# Designing a minibinder against TolB

The target is the translocation protein TolB precursor from Gammaproteobacteria.

Target sequence: SGRKRGLALKKNEERRENDWITGECDIYVPTRKLIIDTKCSWDIGSHPFFTDEAEEKAKKAGYTIQMQGYMWLWDCEEAQIDFVLLPTPYEQLSSYDDPIRYIDLVEQIPQSKRITTVTVKRDDKVIEEIKERVNAAQEYYQQLIKEMS

Starting binder sequence: GALSEALINALTGLYRLLKGKDTSEETKEQAREGLKRIVRALAKEASDDDDDDDDDDDDDSKRRRRALQIASIVAFIFPEYLKDFEEVRAVVQ

The two are predicted to dock like this:
């Protein structure tokens, strides 16, 4: 997906943490303060071909919050989530899966048309909410430990 | 998702027939006619402006864009069978 944007991209392998969260982003582009994350779709029926559908999926699946975490850890201003439709390797299909649906139809779609991108801007209010949720979860966990003893 | 299960099943079946080495030419022609009907319906949806229904212009615009994009996907899947079909040119173009 990096080549479709005209960027020379390198897979990130660094894990970062702060006092609240830890994470390892897919791609970090420091010159643009940008995070790029790839989410694979294996079925044309579930792939979000439309941007509004992809935005809703990202929100409901928690990916937009995940991107805020990455932008916080890597001090970035923007994240891009690429939903990429891929053909399923034949050996991974069950006997109930029609290879035409999961391989042939996907392969007919040009690669550039198999990607739907969602842009997420850094929002420090969301980062503050992340801090609040971590604090609340820690408090709840401490209460559970106390009740179990 | 964007494509209904009914549409996916139809496209899968049509692909199997059109690409099958043992499919008779009569059956292939019937499959081409089925494919044209699907594209014609999508093209109509993409161009159809529900004339007097003012409930929500945003919903009508989404419906037309969706039909246009679905028609494009179908055209990508079956390019050699749709290249001469005028409704494909109007939608994919």
């Amino acid at each position: 997906s990096g080549r479709k944007r005209g960027l020379a991209l390198k897979k990130n392998e660094e894990r970062r943490e702060n006092d609240w969260i830890t994470g390892e982003c897919d791609i970090y582009v420091p010159t643009r303060k940008l995070i790029i994350d790839t989410k694979c779709s294996w079925d044309i029926g579930s792939h979000p071909f439309f941007t509004d559908e992809a935005e809703e999926k990202a929100k409901k699946a928690g990916y937009t919050i995940q991107m805020q975490g990455y932008m916080w850890l890597w001090d970035c201003e923007e994240a891009q989530i690429d939903f990429v439709l891929l053909p399923t390797p034949y050996e991974q299909l069950s006997s109930y899966d029609d290879p035409i649906r999961y391989i042939d139809l996907v392969e007919q779609i040009p690669q550039s048309k198999r990607i739907t991108t969602v842009t997420v801007k850094r929002d420090d209010k969301v980062i503050e909410e992340i801090k609040e949720r971590v604090n609340a979860a820690q408090e709840y966990y401490q209460q559970l430990i106390k009740e179990m003893s | 998702g964007a494509l209904s299960e009914a549409l996916i099943n139809a496209l899968t079946g049509l692909y199997r027939l059109l690409k099958g080495k043992d499919t008779s030419e009569e059956t292939k022609e019937q499959a081409r006619e089925g494919l044209k009907r699907i594209v014609r319906a999508l093209a109509k949806e993409a161009s159809d402006d529900d004339d007097d229904d003012d409930d929500d212009d945003d919903d009508d615009s989404k419906r037309r864009r969706r039909a246009l994009q679905i028609a494009s996907i179908v055209a990508f899947i079956f390019p050699e069978y749709l290249k001469d079909f005028e409704e494909v040119r109007a939608v994919v173009q």

All structures and binding outcomes here are predictions from modelled interfaces, not measurements.

Mutant 1. Compared with the starting design, the binder carrying Tyr15Trp and Gln69Phe shows a large predicted loss of affinity. In the starting design, Tyr15 on binder helix 1 lies against the target's Ile100, Asp104, Leu105 and Gln108, and hydrogen bonds to Gln108. Gln69, on binder helix 3, rests on the target's Phe50. The mutant cannot be placed reliably, so there are no new contacts to read. Tryptophan is bulkier than tyrosine and lacks its hydroxyl, which may spoil the fit, but either substitution could be responsible.

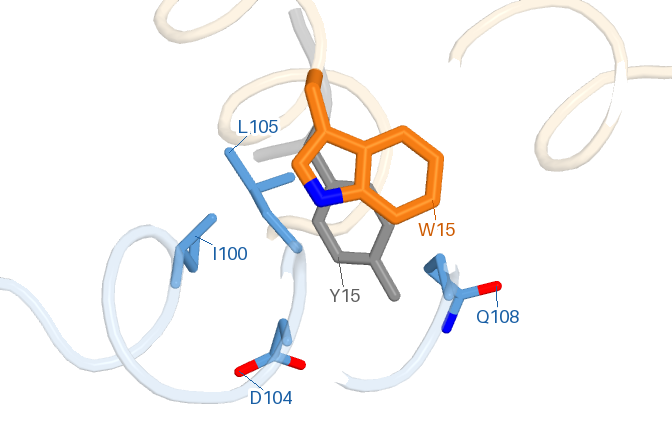
Tyr15Trp laid onto the earlier pose beside target Ile100, Asp104, Leu105 and Gln108, with the old side chain gray, the new one orange and target residues blue. Each close-up shows one of several predicted models, with close polar atoms joined by dashes; only those that persist from model to model count as bonds in the text.

Mutant 2. With Leu3Phe and Tyr15Trp, predicted affinity is lower than for the best design so far, still the starting design. Leu3, in the binder's N-terminal loop, sits against the target's Ile44 and Phe49. In the mutant the binder shifts, and neither Phe3 nor Trp15 keeps a stable contact. Trp15 is shared with mutant 1, which suggests that its larger ring suits the site poorly, although it has not been tested alone.

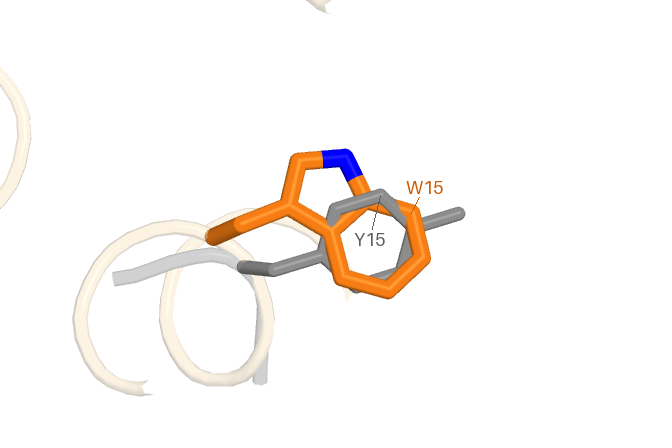
Tyr15Trp with the old binder laid onto the new pose, where no target residue is near enough to be drawn.

Mutant 3. Gly1Thr with Ile77Lys is predicted to weaken binding greatly. Before the change, the binder's Gly1 forms a backbone hydrogen bond with the target's Gly45, and Ile77 on helix 3 leans on the target's Gln108. Afterwards, no dependable binding mode emerges. Lysine brings a positive charge close to the target's Lys113 and Arg114, so repulsion is plausible, while threonine may restrict the backbone at the start of the chain.

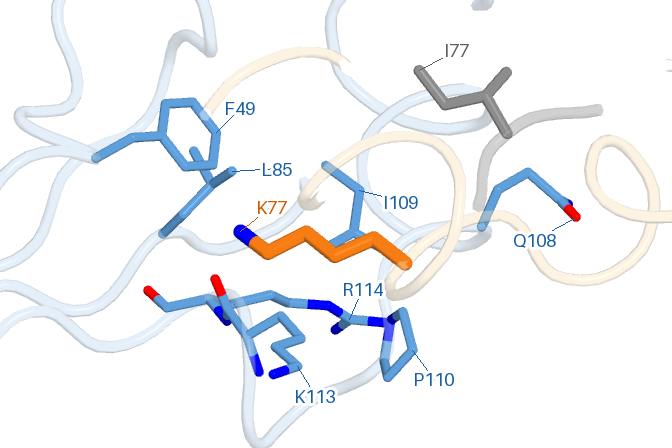
Ile77Lys laid onto the earlier pose, among target residues including Gln108, Ile109, Pro110, Lys113 and Arg114.

Mutant 4. Relative to the best design so far, the binder carrying Leu3Ala, Tyr15Phe and Lys62Glu loses predicted affinity. Phe15 covers the same target residues as tyrosine but cannot hydrogen bond to Gln108. Ala3 no longer reaches the target's Ile44 and Phe49, and Glu62 on helix 3 gives up the lysine's faint contact with the target's Asp52. Elsewhere, binder Ala2 and Arg66 leave the target's Phe50. New contacts, including a hydrogen bond from binder Gln69 to target Glu53, apparently do not make up for these losses.

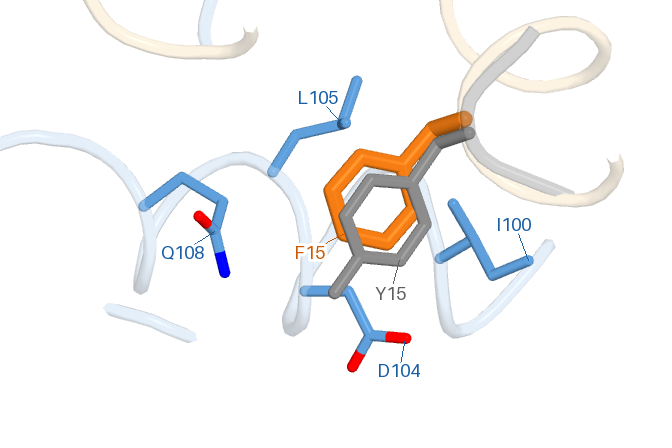
Tyr15Phe beside target Ile100, Asp104, Leu105 and Gln108.

Mutant 5. For Thr12Asp with Gln69Trp, predicted affinity is far lower than for the best design so far. Binder Thr12, on helix 1, originally touches the target's Ile100, and Gln69 touches its Phe50. The mutant has no trustworthy placement. Aspartate would set a charge against a hydrophobic side chain and near the target's acidic Asp98, and tryptophan may be too bulky at position 69. The two effects cannot be separated.

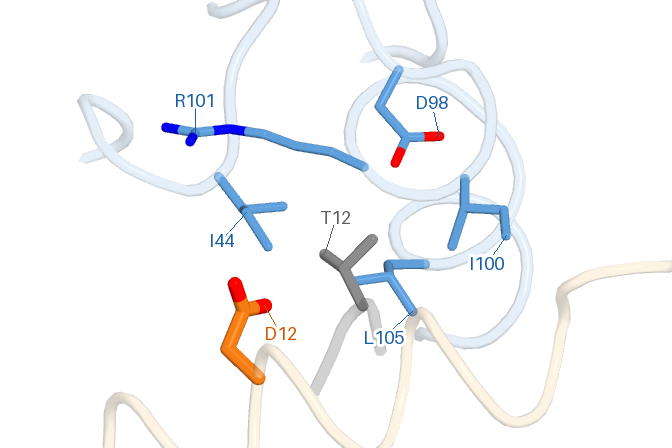
Thr12Asp laid onto the earlier pose, near target Ile44, Asp98, Ile100, Arg101 and Leu105.

Mutant 6. Leu3Phe, Glu45Ser and Phe76Asp together strengthen predicted binding. On binder helix 3, Phe76 lay against the target's Pro110 and Lys113. Asp76 keeps the proline contact and forms a salt bridge with the lysine, a sensible way to meet a charged side chain. Phe3 occupies the same hydrophobic patch as leucine, on the target's Ile44 and Phe49, while position 45 on helix 2 has no lasting contact before or after. Binder Ser72 gains a hydrogen bond to target Lys113, and binder Gln69 one to the backbone of target Phe49, although the backbone hydrogen bonds of binder Gly1 and Ala2 disappear. The new pairing with Lys113 is an attractive explanation, but it is not isolated. All three substitutions are carried forward in what is now the best design so far.

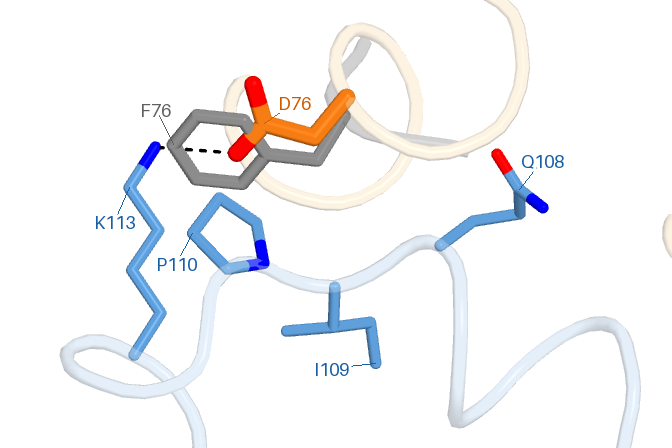
Phe76Asp beside target Gln108, Ile109, Pro110 and Lys113.

Mutant 7. Against this updated design, the binder carrying Tyr15Glu and Arg16His shows a steep drop in predicted affinity. Tyr15 had covered the target's Ile100, Asp104 and Leu105, while its helix 1 neighbour Arg16 lay on Ile100 and formed a salt bridge with the target's Asp98. The modelled complex is now too uncertain to give contacts. Glutamate probably suffers from replacing a ring with a negative charge near Asp104, and histidine, shorter and mostly neutral, is a poor stand-in for arginine.

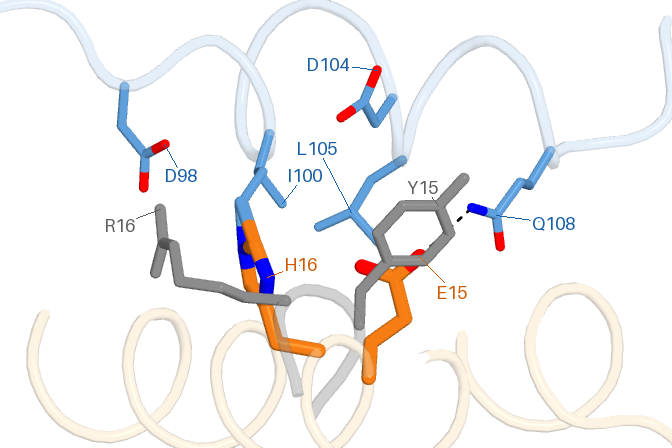
Tyr15Glu and Arg16His near target Asp98, Ile100, Asp104, Leu105 and Gln108.

Mutant 8. With Ser72Thr and Asp76Asn, both on helix 3, predicted affinity is much lower than for the best design so far. Asn76 still touches the target's Pro110 but loses the salt bridge to Lys113. Thr72 only grazes that lysine, where serine made a hydrogen bond. Binder Gln69 also loses its hydrogen bond to the target backbone. These substitutions look conservative, yet together they strip Lys113 of its polar partners, which likely explains the size of the loss.

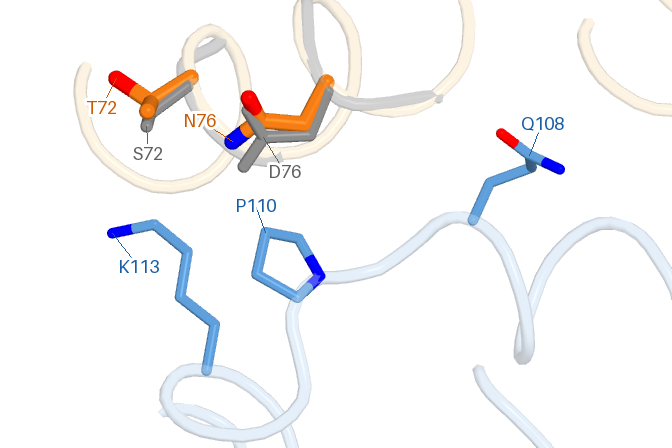
Asp76Asn and Ser72Thr near target Gln108, Pro110 and Lys113.

Mutant 9. Gln69Phe with Tyr81Glu is predicted to strengthen binding. Binder Gln69 had touched the target's Phe50 and hydrogen bonded to the backbone of Phe49. Phe69 gives up that bond and instead packs against both rings and Lys113, as suits an aromatic side chain facing an aromatic patch. Binder Ile77 moves from the target's Ile109 to Leu105, and binder Ile70 leaves Phe50. Position 81, in a binder loop, makes no stable contact in either form, so Phe69 is the likelier contributor, though an indirect effect of Glu81 remains possible. Gln69Phe also appeared in mutant 1, a reminder that a substitution's companions and background matter. Both substitutions join the best design so far.

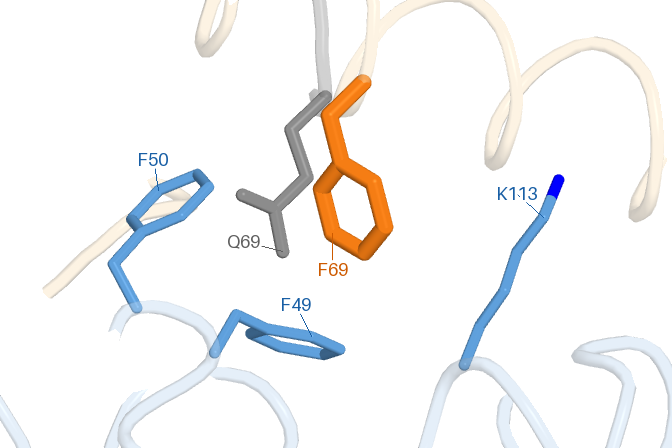
Gln69Phe beside target Phe49, Phe50 and Lys113.

Mutant 10. In comparison with the best design so far, the binder carrying Tyr15Thr and Asp76Tyr shows a predicted loss of affinity. The short Thr15 retains the target's Ile100 but no longer reaches Asp104 or Leu105. Tyr76 lies on the target's Gln108 and Pro110, without the salt bridge to Lys113. Binder Arg65 picks up the target's Phe50 and Asp52, while binder Ala2 and Arg66 come away from the aromatic patch. Reduced coverage at position 15 and the missing charge at 76 may both contribute.

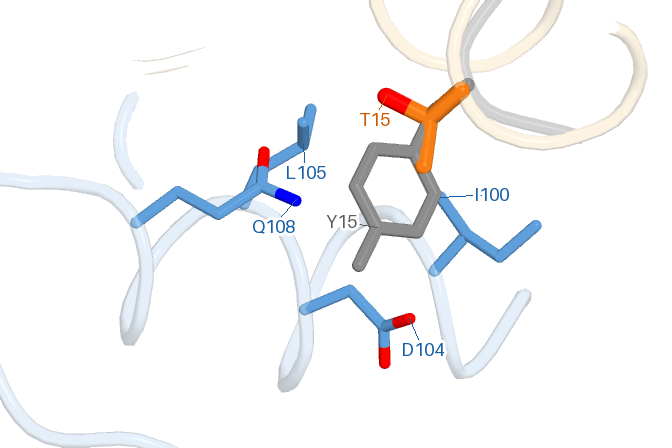
Tyr15Thr beside target Ile100, Asp104, Leu105 and Gln108.

Mutant 11. For Ala2Val with Ile73Asp, predicted affinity falls far below that of the best design so far. Ala2, in the binder's N-terminal loop, had touched the target's Phe49 and Phe50, and Ile73 on helix 3 had fitted against its Phe49 and Ile109. The binder now adopts a different pose in which neither position holds a contact. Burying aspartate between hydrophobic residues is costly and is the more obvious suspect, though valine could also crowd the loop.

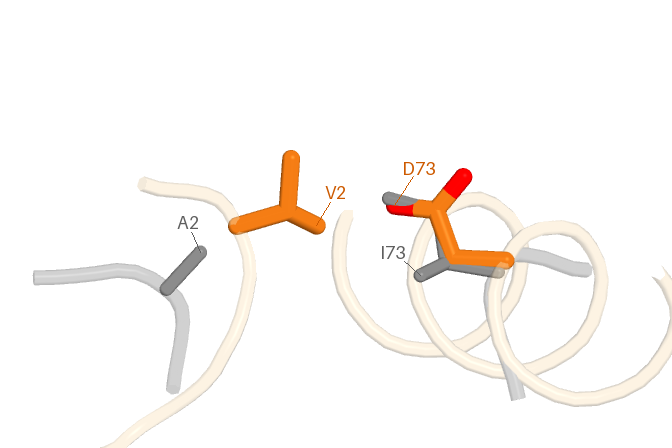
Ala2Val and Ile73Asp with the old binder laid onto the new pose, where no target residue is near enough to be drawn.

Mutant 12. Thr12Ala with Ile77Arg sharply weakens predicted binding. Ala12 still touches the target's Ile100, as threonine did. Arg77 keeps contact with the target's Gln108 and adds a hydrogen bond to it, but loses the isoleucine's hold on Leu105. Binder Tyr15 also bonds to Gln108. However, the pose shifts: binder Ala2 leaves the target's Phe49 and Phe50, binder Phe3 leaves Ile44, and binder Asp59 approaches the like-charged target Glu56. Taken with mutant 3, this suggests that a long, positive side chain fits poorly at position 77.

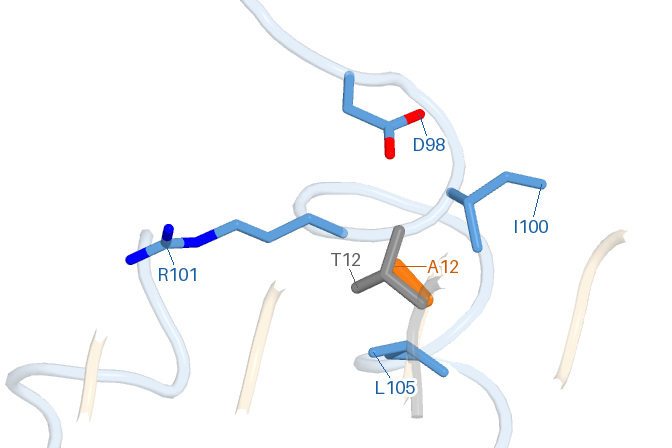
Thr12Ala near target Asp98, Ile100, Arg101 and Leu105.

Mutant 13. Compared with the best design so far, the binder carrying Phe3Leu, Phe69Gln and Asp76Phe loses predicted affinity. These substitutions restore the starting residues while leaving Ser45 and Glu81 in place. Leu3 touches the same target residues as phenylalanine, but Gln69 holds only Phe50, and Phe76 merely rests against Pro110 and Lys113. Binder Ser72 loses its hydrogen bond to that lysine, although binder Ala2 regains a backbone bond to target Glu53. The result supports the value of Phe3, Phe69 and Asp76 as a group, without ranking them.

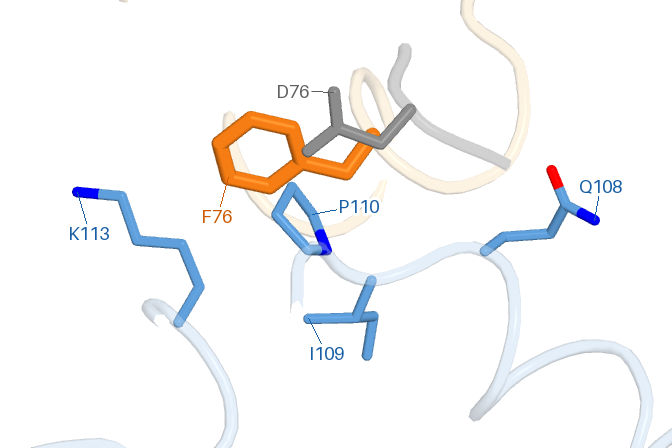
Asp76Phe beside target Gln108, Ile109, Pro110 and Lys113.

Mutant 14. With Arg16Tyr, Ile73Trp and Ile77Ser, predicted affinity is far lower than for the best design so far. Tyr16 stays on the target's Ile100 but cannot form the salt bridge with Asp98. Trp73 keeps the target's Ile109 and reaches Leu105 and Gln108, but abandons Phe49. Ser77 retains only Gln108. As in mutant 10, binder Arg65 engages the target's Phe50 and Asp52 while binder Ala2 and Arg66 leave the aromatic patch. The larger rings apparently cannot compensate for the lost charge pair and isoleucine packing.

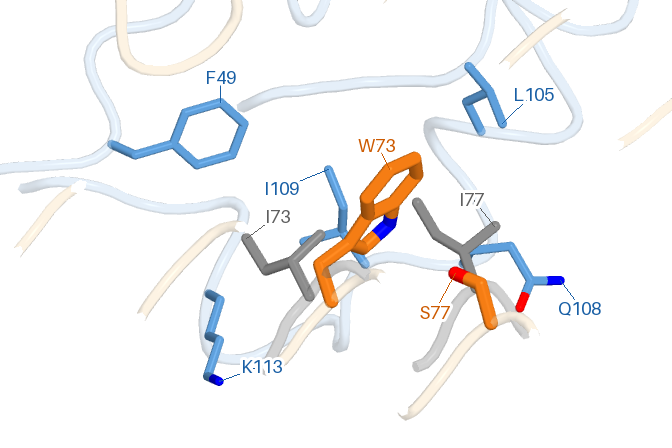
Ile73Trp and Ile77Ser near target Phe49, Leu105, Gln108, Ile109 and Lys113.

Mutant 15. Arg16Asp with Phe69Leu is predicted to weaken binding substantially. Asp16 still touches the target's Ile100, but the salt bridge is gone, and a negative charge now stands where the target's Asp98 had a positive partner. Leu69 keeps the target's Phe49 and Phe50 but not Lys113. Every mutant that replaces Arg16 fares much worse, which points to that salt bridge, though each carries other substitutions too.

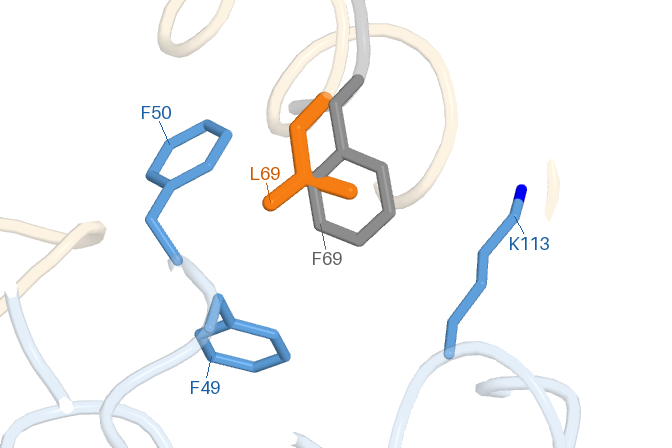
Phe69Leu beside target Phe49, Phe50 and Lys113.

The best design overall is mutant 9, which carries Leu3Phe, Glu45Ser, Gln69Phe, Phe76Asp and Tyr81Glu. Its interface is modelled with confidence, and its predicted binding is far stronger than that of the starting design.

Final binder sequence: GAFSEALINALTGLYRLLKGKDTSEETKEQAREGLKRIVRALAKSASDDDDDDDDDDDDDSKRRRRALFIASIVADIFPEELKDFEEVRAVVQ

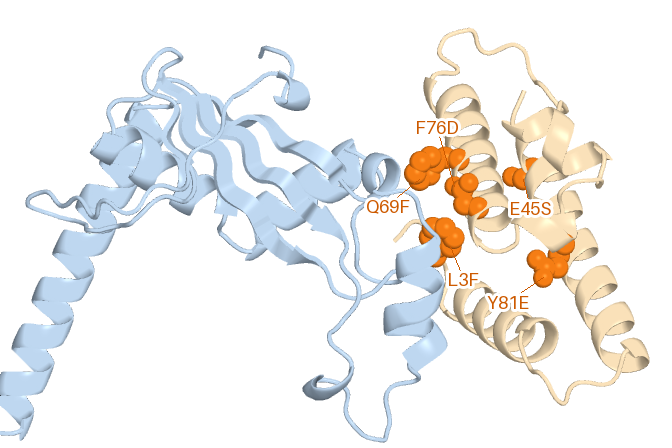
The whole final complex, with the target pale blue, the binder pale orange and the side chains that differ from the start as orange spheres.

What does this target want from a binder? The predictions favor hydrophobic packing flanked by matched charges, with the caution that no substitution was tested alone. The target's Ile44, Phe49, Phe50 and Ile109 are best covered by a small Ala2, aromatic rings at binder positions 3 and 69, and isoleucine at 73. The target surface from Ile100 to Gln108 suits binder Ile8, an uncharged Thr12, Tyr15 and a hydrophobic Ile77.

Around these patches, the predictions favor Arg16 opposite the target's Asp98, and Asp76 with Ser72 opposite its Lys113. The final model also pairs binder Glu5 with target Arg101, despite the nearby target Asp43, and binder Arg66 with target Asp52, though neither position was varied. The predictions argue against acidic residues at binder positions 12, 15, 16 and 73, positive residues at 77, tryptophan at 15, 69 or 73, and any change that leaves the target's Asp98 or Lys113 without an oppositely charged partner.